A nanobody against the erbin-like protein of Cylas formicarius

An exposed tyrosine sits on a strand of erbin-like isoform X3 from Cylas formicarius, with a hydrophobic patch of valine, isoleucine and methionine to one side and a polar group of histidine, glutamate and asparagine to the other. This surface is the site for a 120-residue nanobody (VHH). All structures here are predictions, and each effect on binding is inferred from how the predicted interface scores, with nothing measured.

The target sequence, which may be a single domain of the protein: MGWLSCCECKSKEEKITELDFSRCGISEVPNDVYTNSPTLEVLHLEGNKLKDLPPQLFQCIDLRYLNISDNEIRAIPPLISKLSNLQVLIFSKNVLDGVHPNLHKLNKLTMLDLTALPQ

The starting nanobody: QVQLQESGGGLVQAGGSLRLSCAASGSILRFFNVGWYRQAPGKEREFVAGITTRGGTKYADSVKGRFTISRDNDTVYLQMNSLKPEDTAVYYCAAVSPGNRDPGPSDYYWGQGTQVTVSS

In silico complex, binder last:
């Protein structure tokens, strides 16, 4: 279905609640995520070359939706519990070999997808 | 695991109308692009209509002018007017991340389907 749009961010708003860096070929989480951490609720990072989740990501305590599918991430770290408002976490198509038990502390989580890459 | 639930299917006479609904547990559907697909017996599943998180819509040529897709925060609807016997199928709701620009069938989170039967 070719009815979906590209990864470019909209013009700057006074409060940034959503950022979309999907399929942008990035290998590091953009600094824009951290500068907007007080207000960010929806973050798209899918389809990139990310290898880890930097600790600064977990400053985004208002996140409700996080998609990091289709990357090269190996672990979900203990700091995942900081994202206590998270409702949707999509981590499919990564190279996960470890998931910290703190994931079960996410009491608002309704959707969790950890599906591995097809061999 | 997201569970999508379709409702509103049934038996209707040709020329009649039905309204299908699709919802997900936890009111998370607002985060997804949502499509309706249908599968008639012996045929492949086909796209019917889609709606983005921002309200953009697309329709299959076979349903344009007769079907309308819409959404609120919790529910996606398919209003089906001027129904024909060839609209008889199982109708599936399917959700996909807005960041997935060209999803294949395995990229969707599918509902279980609701039967629509249009009698002559």
């Amino acid at each position: 279905m070719g009815w979906l749009s590209c990864c470019e961010c909209k013009s700057k708003e006074e409060k940034i609640t959503e950022l979309d860096f999907s399929r942008c070929g990035i290998s590091e989480v953009p600094n824009d995520v951290y500068t907007n951490s007080p207000t960010l609720e929806v973050l798209h990072l899918e389809g990139n070359k990310l290898k880890d989740l930097p600790p600064q990501l977990f400053q985004c305590i208002d996140l409700r939706y996080l998609n990091i599918s289709d990357n090269e991430i190996r672990a979900i770290p203990p700091l995942i519990s900081k994202l206590s408002n998270l409702q949707v976490l999509i981590f499919s198509k990564n190279v996960l070999d470890g998931v910290h038990p703190n994931l079960h502390k996410l009491n608002k989580l309704t959707m969790l997808d950890l599906t591995a890459l097809p061999q | 695991q997201v569970q999508l639930q379709e409702s509103g299917g049934g038996l209707v006479q040709a020329g009649g109308s039905l309204r299908l609904s699709c919802a997900a547990s936890g009111s998370i559907l607002r985060f997804f692009n949502v499509g309706w697909y249908r599968q008639a017996p012996g045929k492949e599943r086909e796209f019917v209509a889609g709606i983005t998180t921002r309200g953009g819509t697309k329709y299959a040529d076979s349903v344009k002018g007769r079907f309308t897709i819409s959404r609120d925060n919790d529910t996606v609807y398919l209003q089906m007017n001027s129904l024909k016997p060839e609209d008889t199928a199982v109708y599936y709701c399917a959700a996909v991340s807005p960041g997935n620009r060209d999803p294949g069938p395995s990229d969707y989170y599918w509902g279980q389907g609701t039967q629509v039967t249009v009698s002559s």

Residues are numbered sequentially along each chain, without an antibody numbering scheme, which makes the target's tyrosine Y65. Each design is built on and compared with the baseline, the best design so far, beginning with the starting nanobody. Every change is in the binder.

Design 1. Y109R replaces a CDR3 tyrosine that rests against target M111 and D113 and hydrogen-bonds to the latter. The modelled interaction gets weaker, and no reliable pose emerges. Arginine could in principle pair with the aspartate, but it probably makes a poorer cover for the methionine than an aromatic ring does.

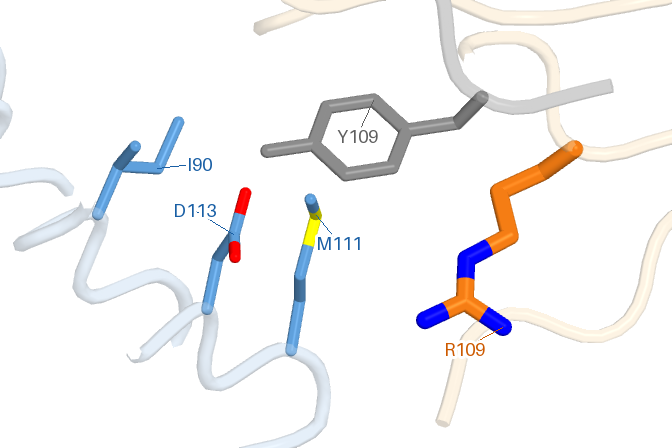
Y109R beside target I90, M111 and D113, with the old side chain in gray, the new one in orange and target residues in blue. Dashes in these pictures mark polar contacts in a single prediction; the text counts only contacts that most of the models share.

Design 2. F31W enlarges a CDR1 phenylalanine nestled among target V42, R64, Y65, Q87 and V88. This design scores below the baseline. The complex is too uncertain to assign new contacts, though a spot with neighbors this close may have little room for an indole.

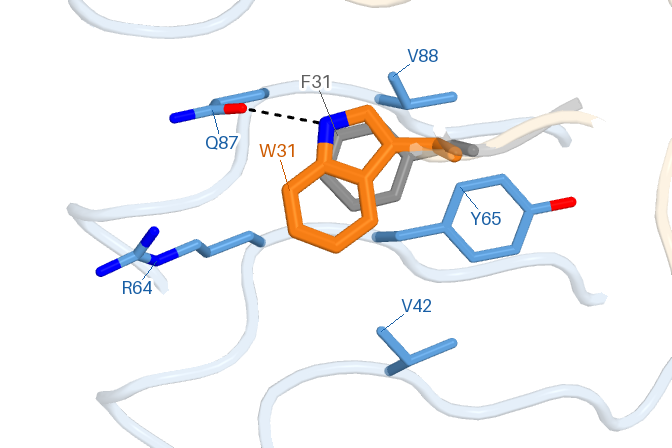
F31W among target V42, R64, Y65, Q87 and V88.

Design 3. F31I/R101V puts a branched side chain in the same spot beside target Y65 and removes a CDR3 arginine that leans on the target's helical S5 and C6. The pair is predicted to be damaging, and the binder cannot be placed with confidence. The loss of the ring, the arginine or both could be responsible.

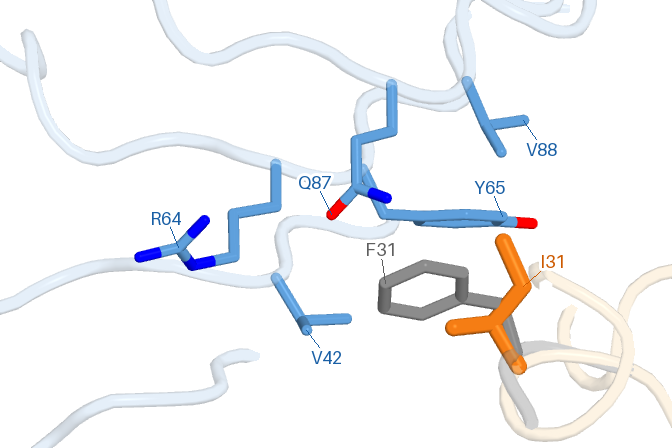
F31I laid onto the earlier design's pose, with target V42, R64, Y65, Q87 and V88.

Design 4. G26T/G99E gives side chains to two glycines: G26 in CDR1 grazes target Q87 and T110, while G99 in CDR3 brushes target S22, R23, H44 and E46. The result is inferior by the score and has no dependable pose. A glutamate near target E46 might be repelled, or either loop might need glycine's flexibility, but the two changes cannot be separated.

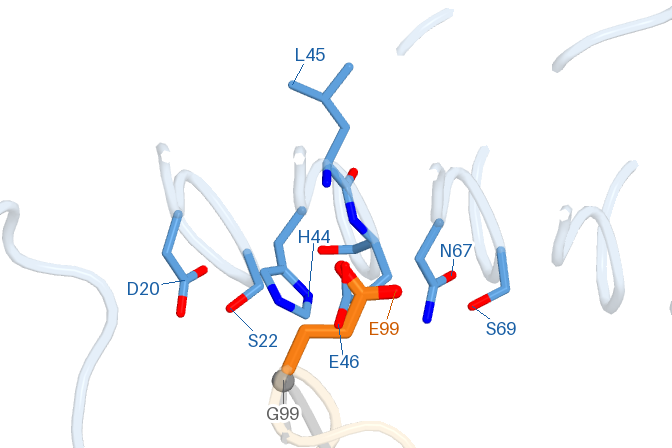
G99E laid onto the earlier design's pose, near target D20, S22, H44 and E46.

Design 5. T52I/Y109I alters a CDR2 threonine in faint contact with target W3 and L4, along with the tyrosine over target M111 and D113. It scores below the baseline, with its placement unresolved. Isoleucine cannot supply the tyrosine's hydrogen bond, which is a plausible cost, although T52I may also contribute.

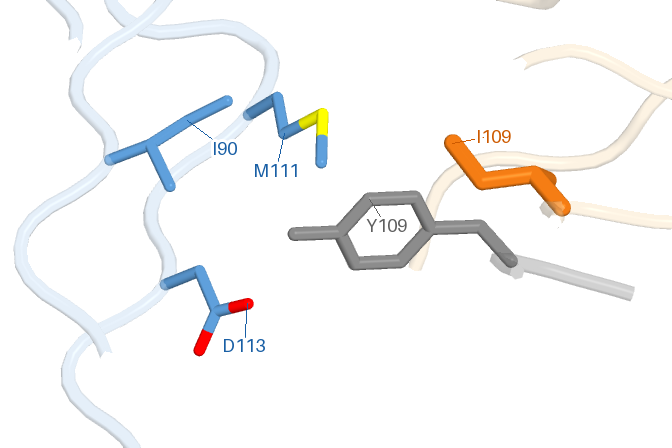
Y109I beside target I90, M111 and D113.

Design 6. T52R changes only the threonine at the fringe of target W3 and L4. The modelled interaction weakens. There is no trustworthy structure to explain why, though a long, charged side chain may fit poorly beside these hydrophobic residues.

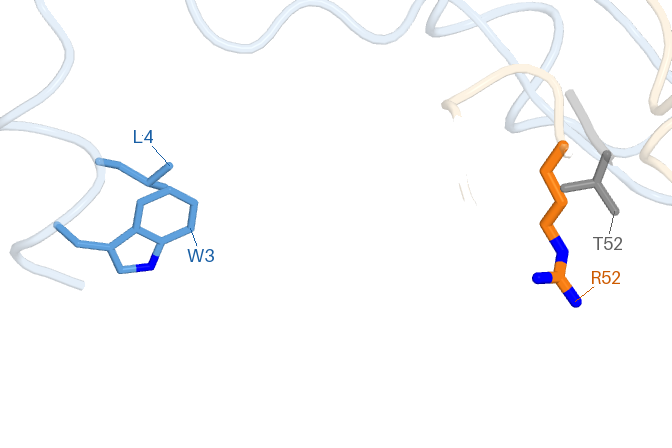
T52R near target W3 and L4.

Design 7. I28W replaces a CDR1 isoleucine lying against target V88, T110 and M111. The change is predicted to be advantageous, and this design becomes the baseline. The tryptophan keeps T110 and M111 as partners while giving up V88. Its broad ring probably covers this part of the patch better, since methionine sits well against aromatic faces.

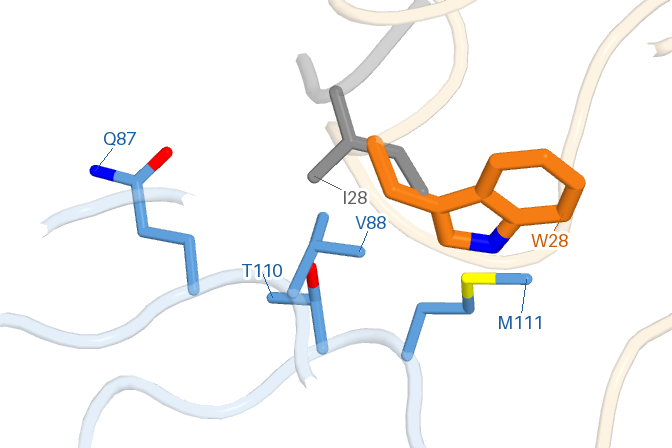
I28W with target Q87, V88, T110 and M111.

Design 8. N100T, made with W28 in place, swaps a CDR3 asparagine that only skims target R23 and E46. The design is inferior by the score. Threonine touches the same residues just as lightly, so the local contacts do not explain the loss. Binder R30 also comes near the similarly charged target R64, with uncertain effect.

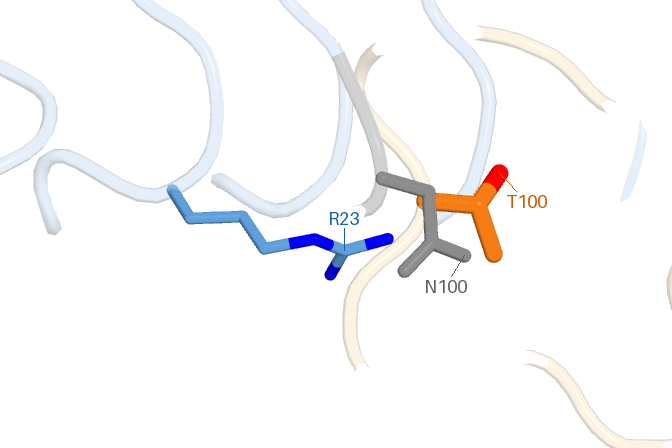
N100T near target R23.

Design 9. Y109A cuts the tyrosine on target M111 and D113 back to a methyl group. It scores far below the baseline and yields no credible pose. Together with the arginine result, this suggests that the site favors tyrosine's combination of a ring for packing and a hydroxyl for hydrogen bonding.

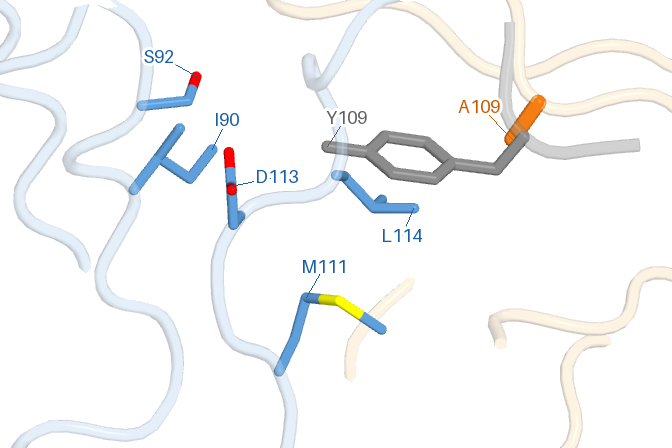
Y109A with target I90, S92, M111, D113 and L114.

Design 10. S97Y replaces a CDR3 serine that hydrogen-bonds to target H44, E46, Y65 and N67. The modelled interaction gets much weaker, and the binder's position is left uncertain. Serine can tuck its hydroxyl among closely spaced polar groups, whereas tyrosine carries it much farther out and probably crowds them.

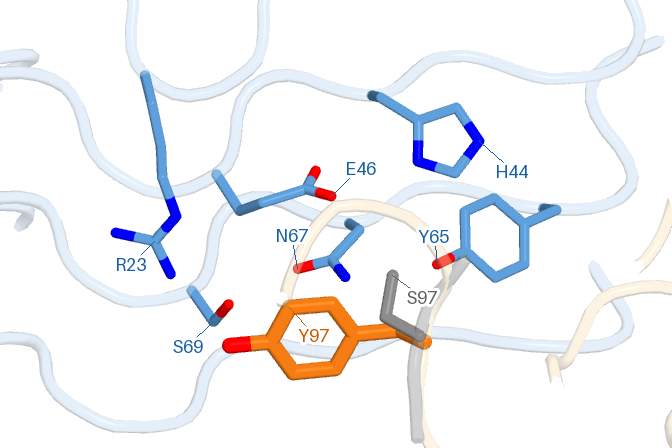
S97Y among target R23, H44, E46, Y65 and N67.

Design 11. P98T exchanges a CDR3 proline that sits against target H44. By the score this design is far superior, so the baseline now carries I28W/P98T. Threonine forms a hydrogen bond to H44, and that bond, perhaps helped by a freer backbone, is the likely source of the gain. The improvement comes even though binder S97 loses its bonds to target Y65 and N67, and binder R30 approaches the positive target R64.

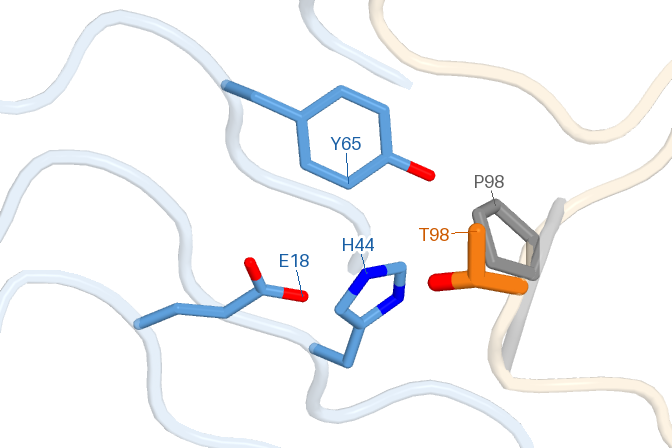
P98T with target E18, H44 and Y65.

Design 12. S97H/G99N changes both neighbors of binder T98: the serine bonded to target H44 and E46, and the glycine whose backbone bonds to target S22. The combination is predicted to be severely damaging. H97 meets target I90 and makes backbone hydrogen bonds to Y65 and N67, while N99 bonds to target D20 and H44 and, through its backbone, E46. The pose shifts, bringing binder N33 to target L4 and binder Y37 and F47 to target W3, and T98 loses its bond to H44. The larger side chains may together displace the loop, at a cost the added contacts do not repay.

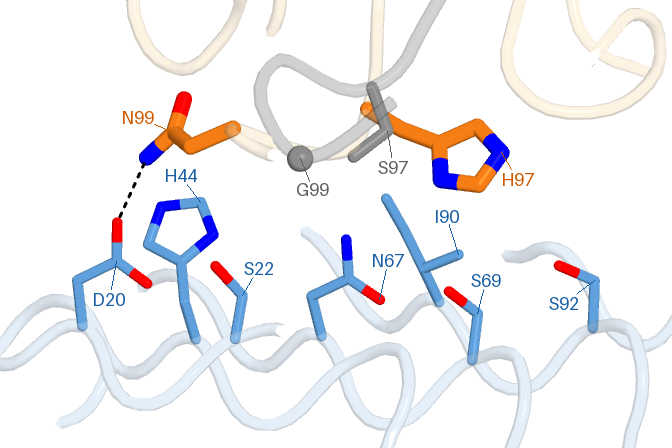
S97H/G99N with target D20, S22, H44, N67 and I90.

Design 13. F31W, now on the I28W/P98T baseline, enlarges the ring surrounded by target V42, R64, Y65, Q87 and V88. It scores below that baseline. The tryptophan retains most of these partners but loses Q87. Since the change falls short in both backgrounds, phenylalanine seems the better match in shape.

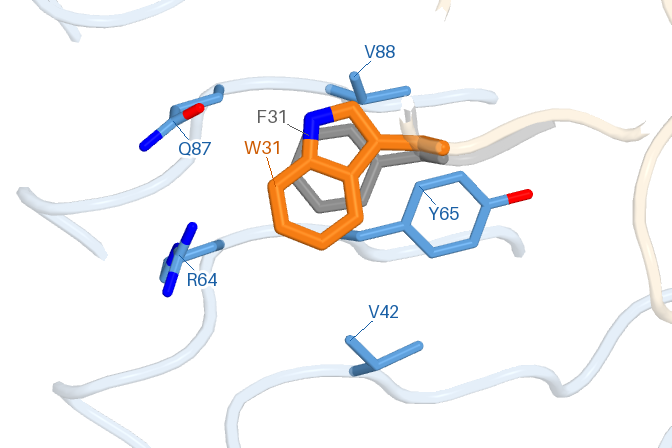
F31W with target V42, R64, Y65, Q87 and V88.

Design 14. T98N substitutes another polar residue for the threonine bonded to target H44. The modelled interaction becomes far weaker, and no pose can be trusted. Hydrogen-bonding ability alone appears insufficient, so threonine's shorter reach or branched shape probably matters too.

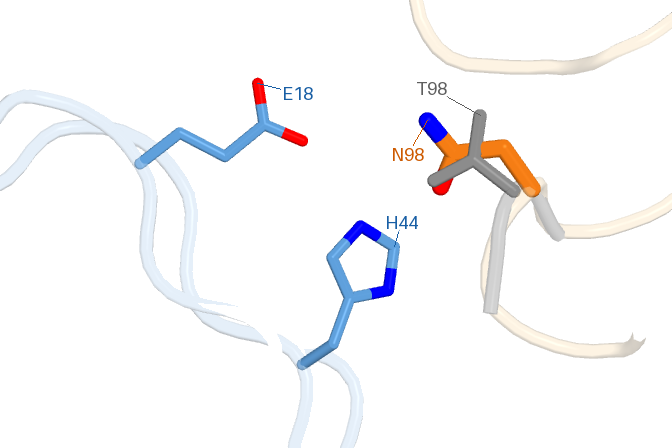
T98N beside target E18 and H44.

Design 15. F31T puts a small polar residue in place of the ring that contacts target V42, R64, Y65, Q87 and V88. This design is far inferior by the score and lacks a reliable pose. Threonine presumably leaves the valines and tyrosine poorly covered, which fits a preference for a medium-sized aromatic here.

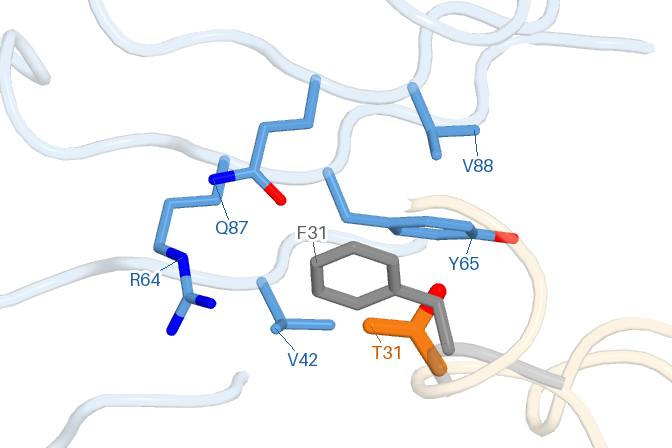
F31T laid onto the earlier design's pose, with target V42, R64, Y65, Q87 and V88.

Design 16. F32I replaces the adjacent CDR1 phenylalanine, which spans target Y65, V88, I90 and M111. The change is predicted to be highly damaging. Isoleucine reaches only Y65 and M111, and the binder shifts. Its S97 gains backbone bonds to target Y65 and N67, and its R101 meets target R23, but the binder-to-target bonds from S97 to E46, T98 to H44 and G99 to S22 disappear. The ring probably both fills the hydrophobic patch and helps keep CDR3 aligned with its polar partners.

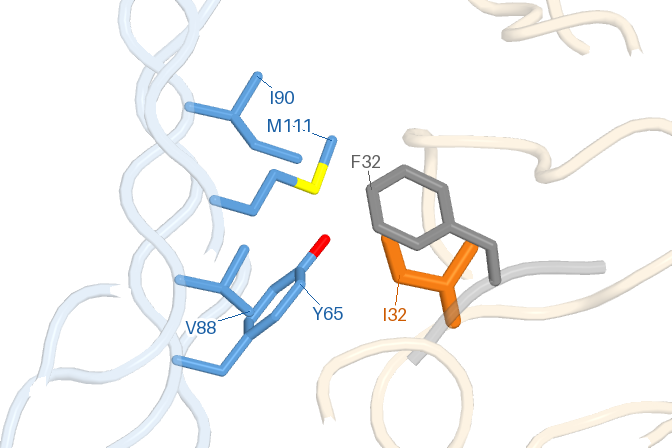
F32I with target Y65, V88, I90 and M111.

Design 17. G99A/G104A adds a methyl group to two CDR3 glycines, the first bonded through its backbone to target S22 and the second without a lasting target contact. The modelled interaction gets stronger, and both changes join the baseline. A99 now rests on target H44 in place of the S22 bond, A104 still has no steady partner, and binder D107 loses its salt bridge to target K93. The new packing or a stiffer loop could explain the gain, but neither change is tested alone.

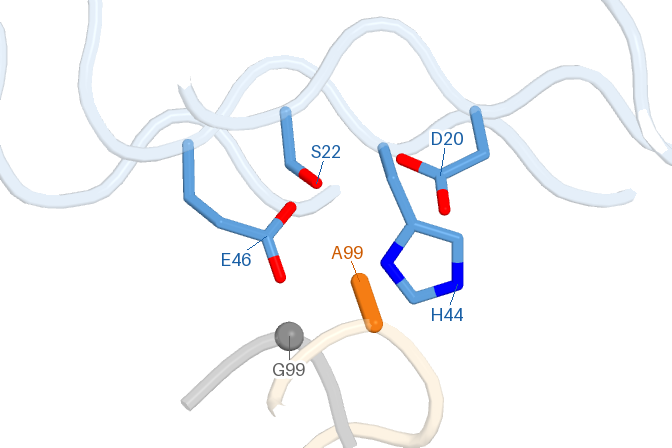
G99A with target D20, S22, H44 and E46.

The best design overall is I28W/P98T/G99A/G104A. It scores far above the starting nanobody, and its interface is predicted with moderate confidence.

Its sequence: QVQLQESGGGLVQAGGSLRLSCAASGSWLRFFNVGWYRQAPGKEREFVAGITTRGGTKYADSVKGRFTISRDNDTVYLQMNSLKPEDTAVYYCAAVSTANRDPAPSDYYWGQGTQVTVSS

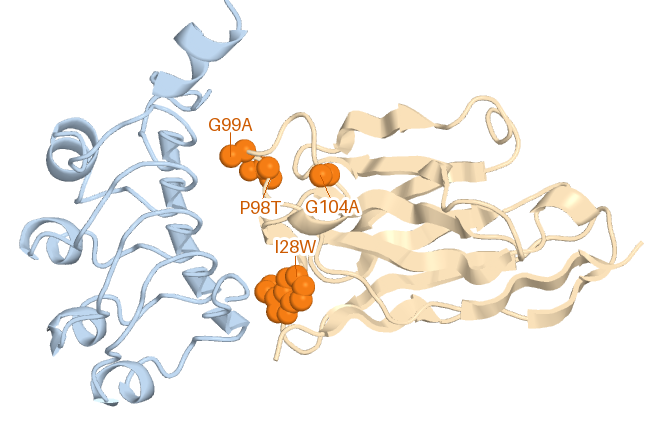
The whole final complex, with the target in pale blue, the binder in pale orange and side chains that differ from the start as orange spheres.

On the hydrophobic side of this target, the predictions favor aromatic rings sized to their places. In the binder, that means W28 over target T110 and M111, F31 among target V42, R64, Y65, Q87 and V88, and F32 across target Y65, V88, I90 and M111. Binder Y109 joins framework V2 on target M111 and adds a hydrogen bond to target D113. On the polar side, they favor compact CDR3 residues: S97 bonded to target E46, T98 bonded to target H44, and A99 against that histidine, the last supported only in combination with A104.

The predictions argue against shrinking or enlarging binder F31, removing the rings of F32 or Y109, and putting bulk at position 97. They also disfavor T98N, N100T and T52R, although the last two sit at the interface's edge. Extra contacts appear to be a poor trade when they come with a shifted pose that breaks the bond between binder T98 and target H44.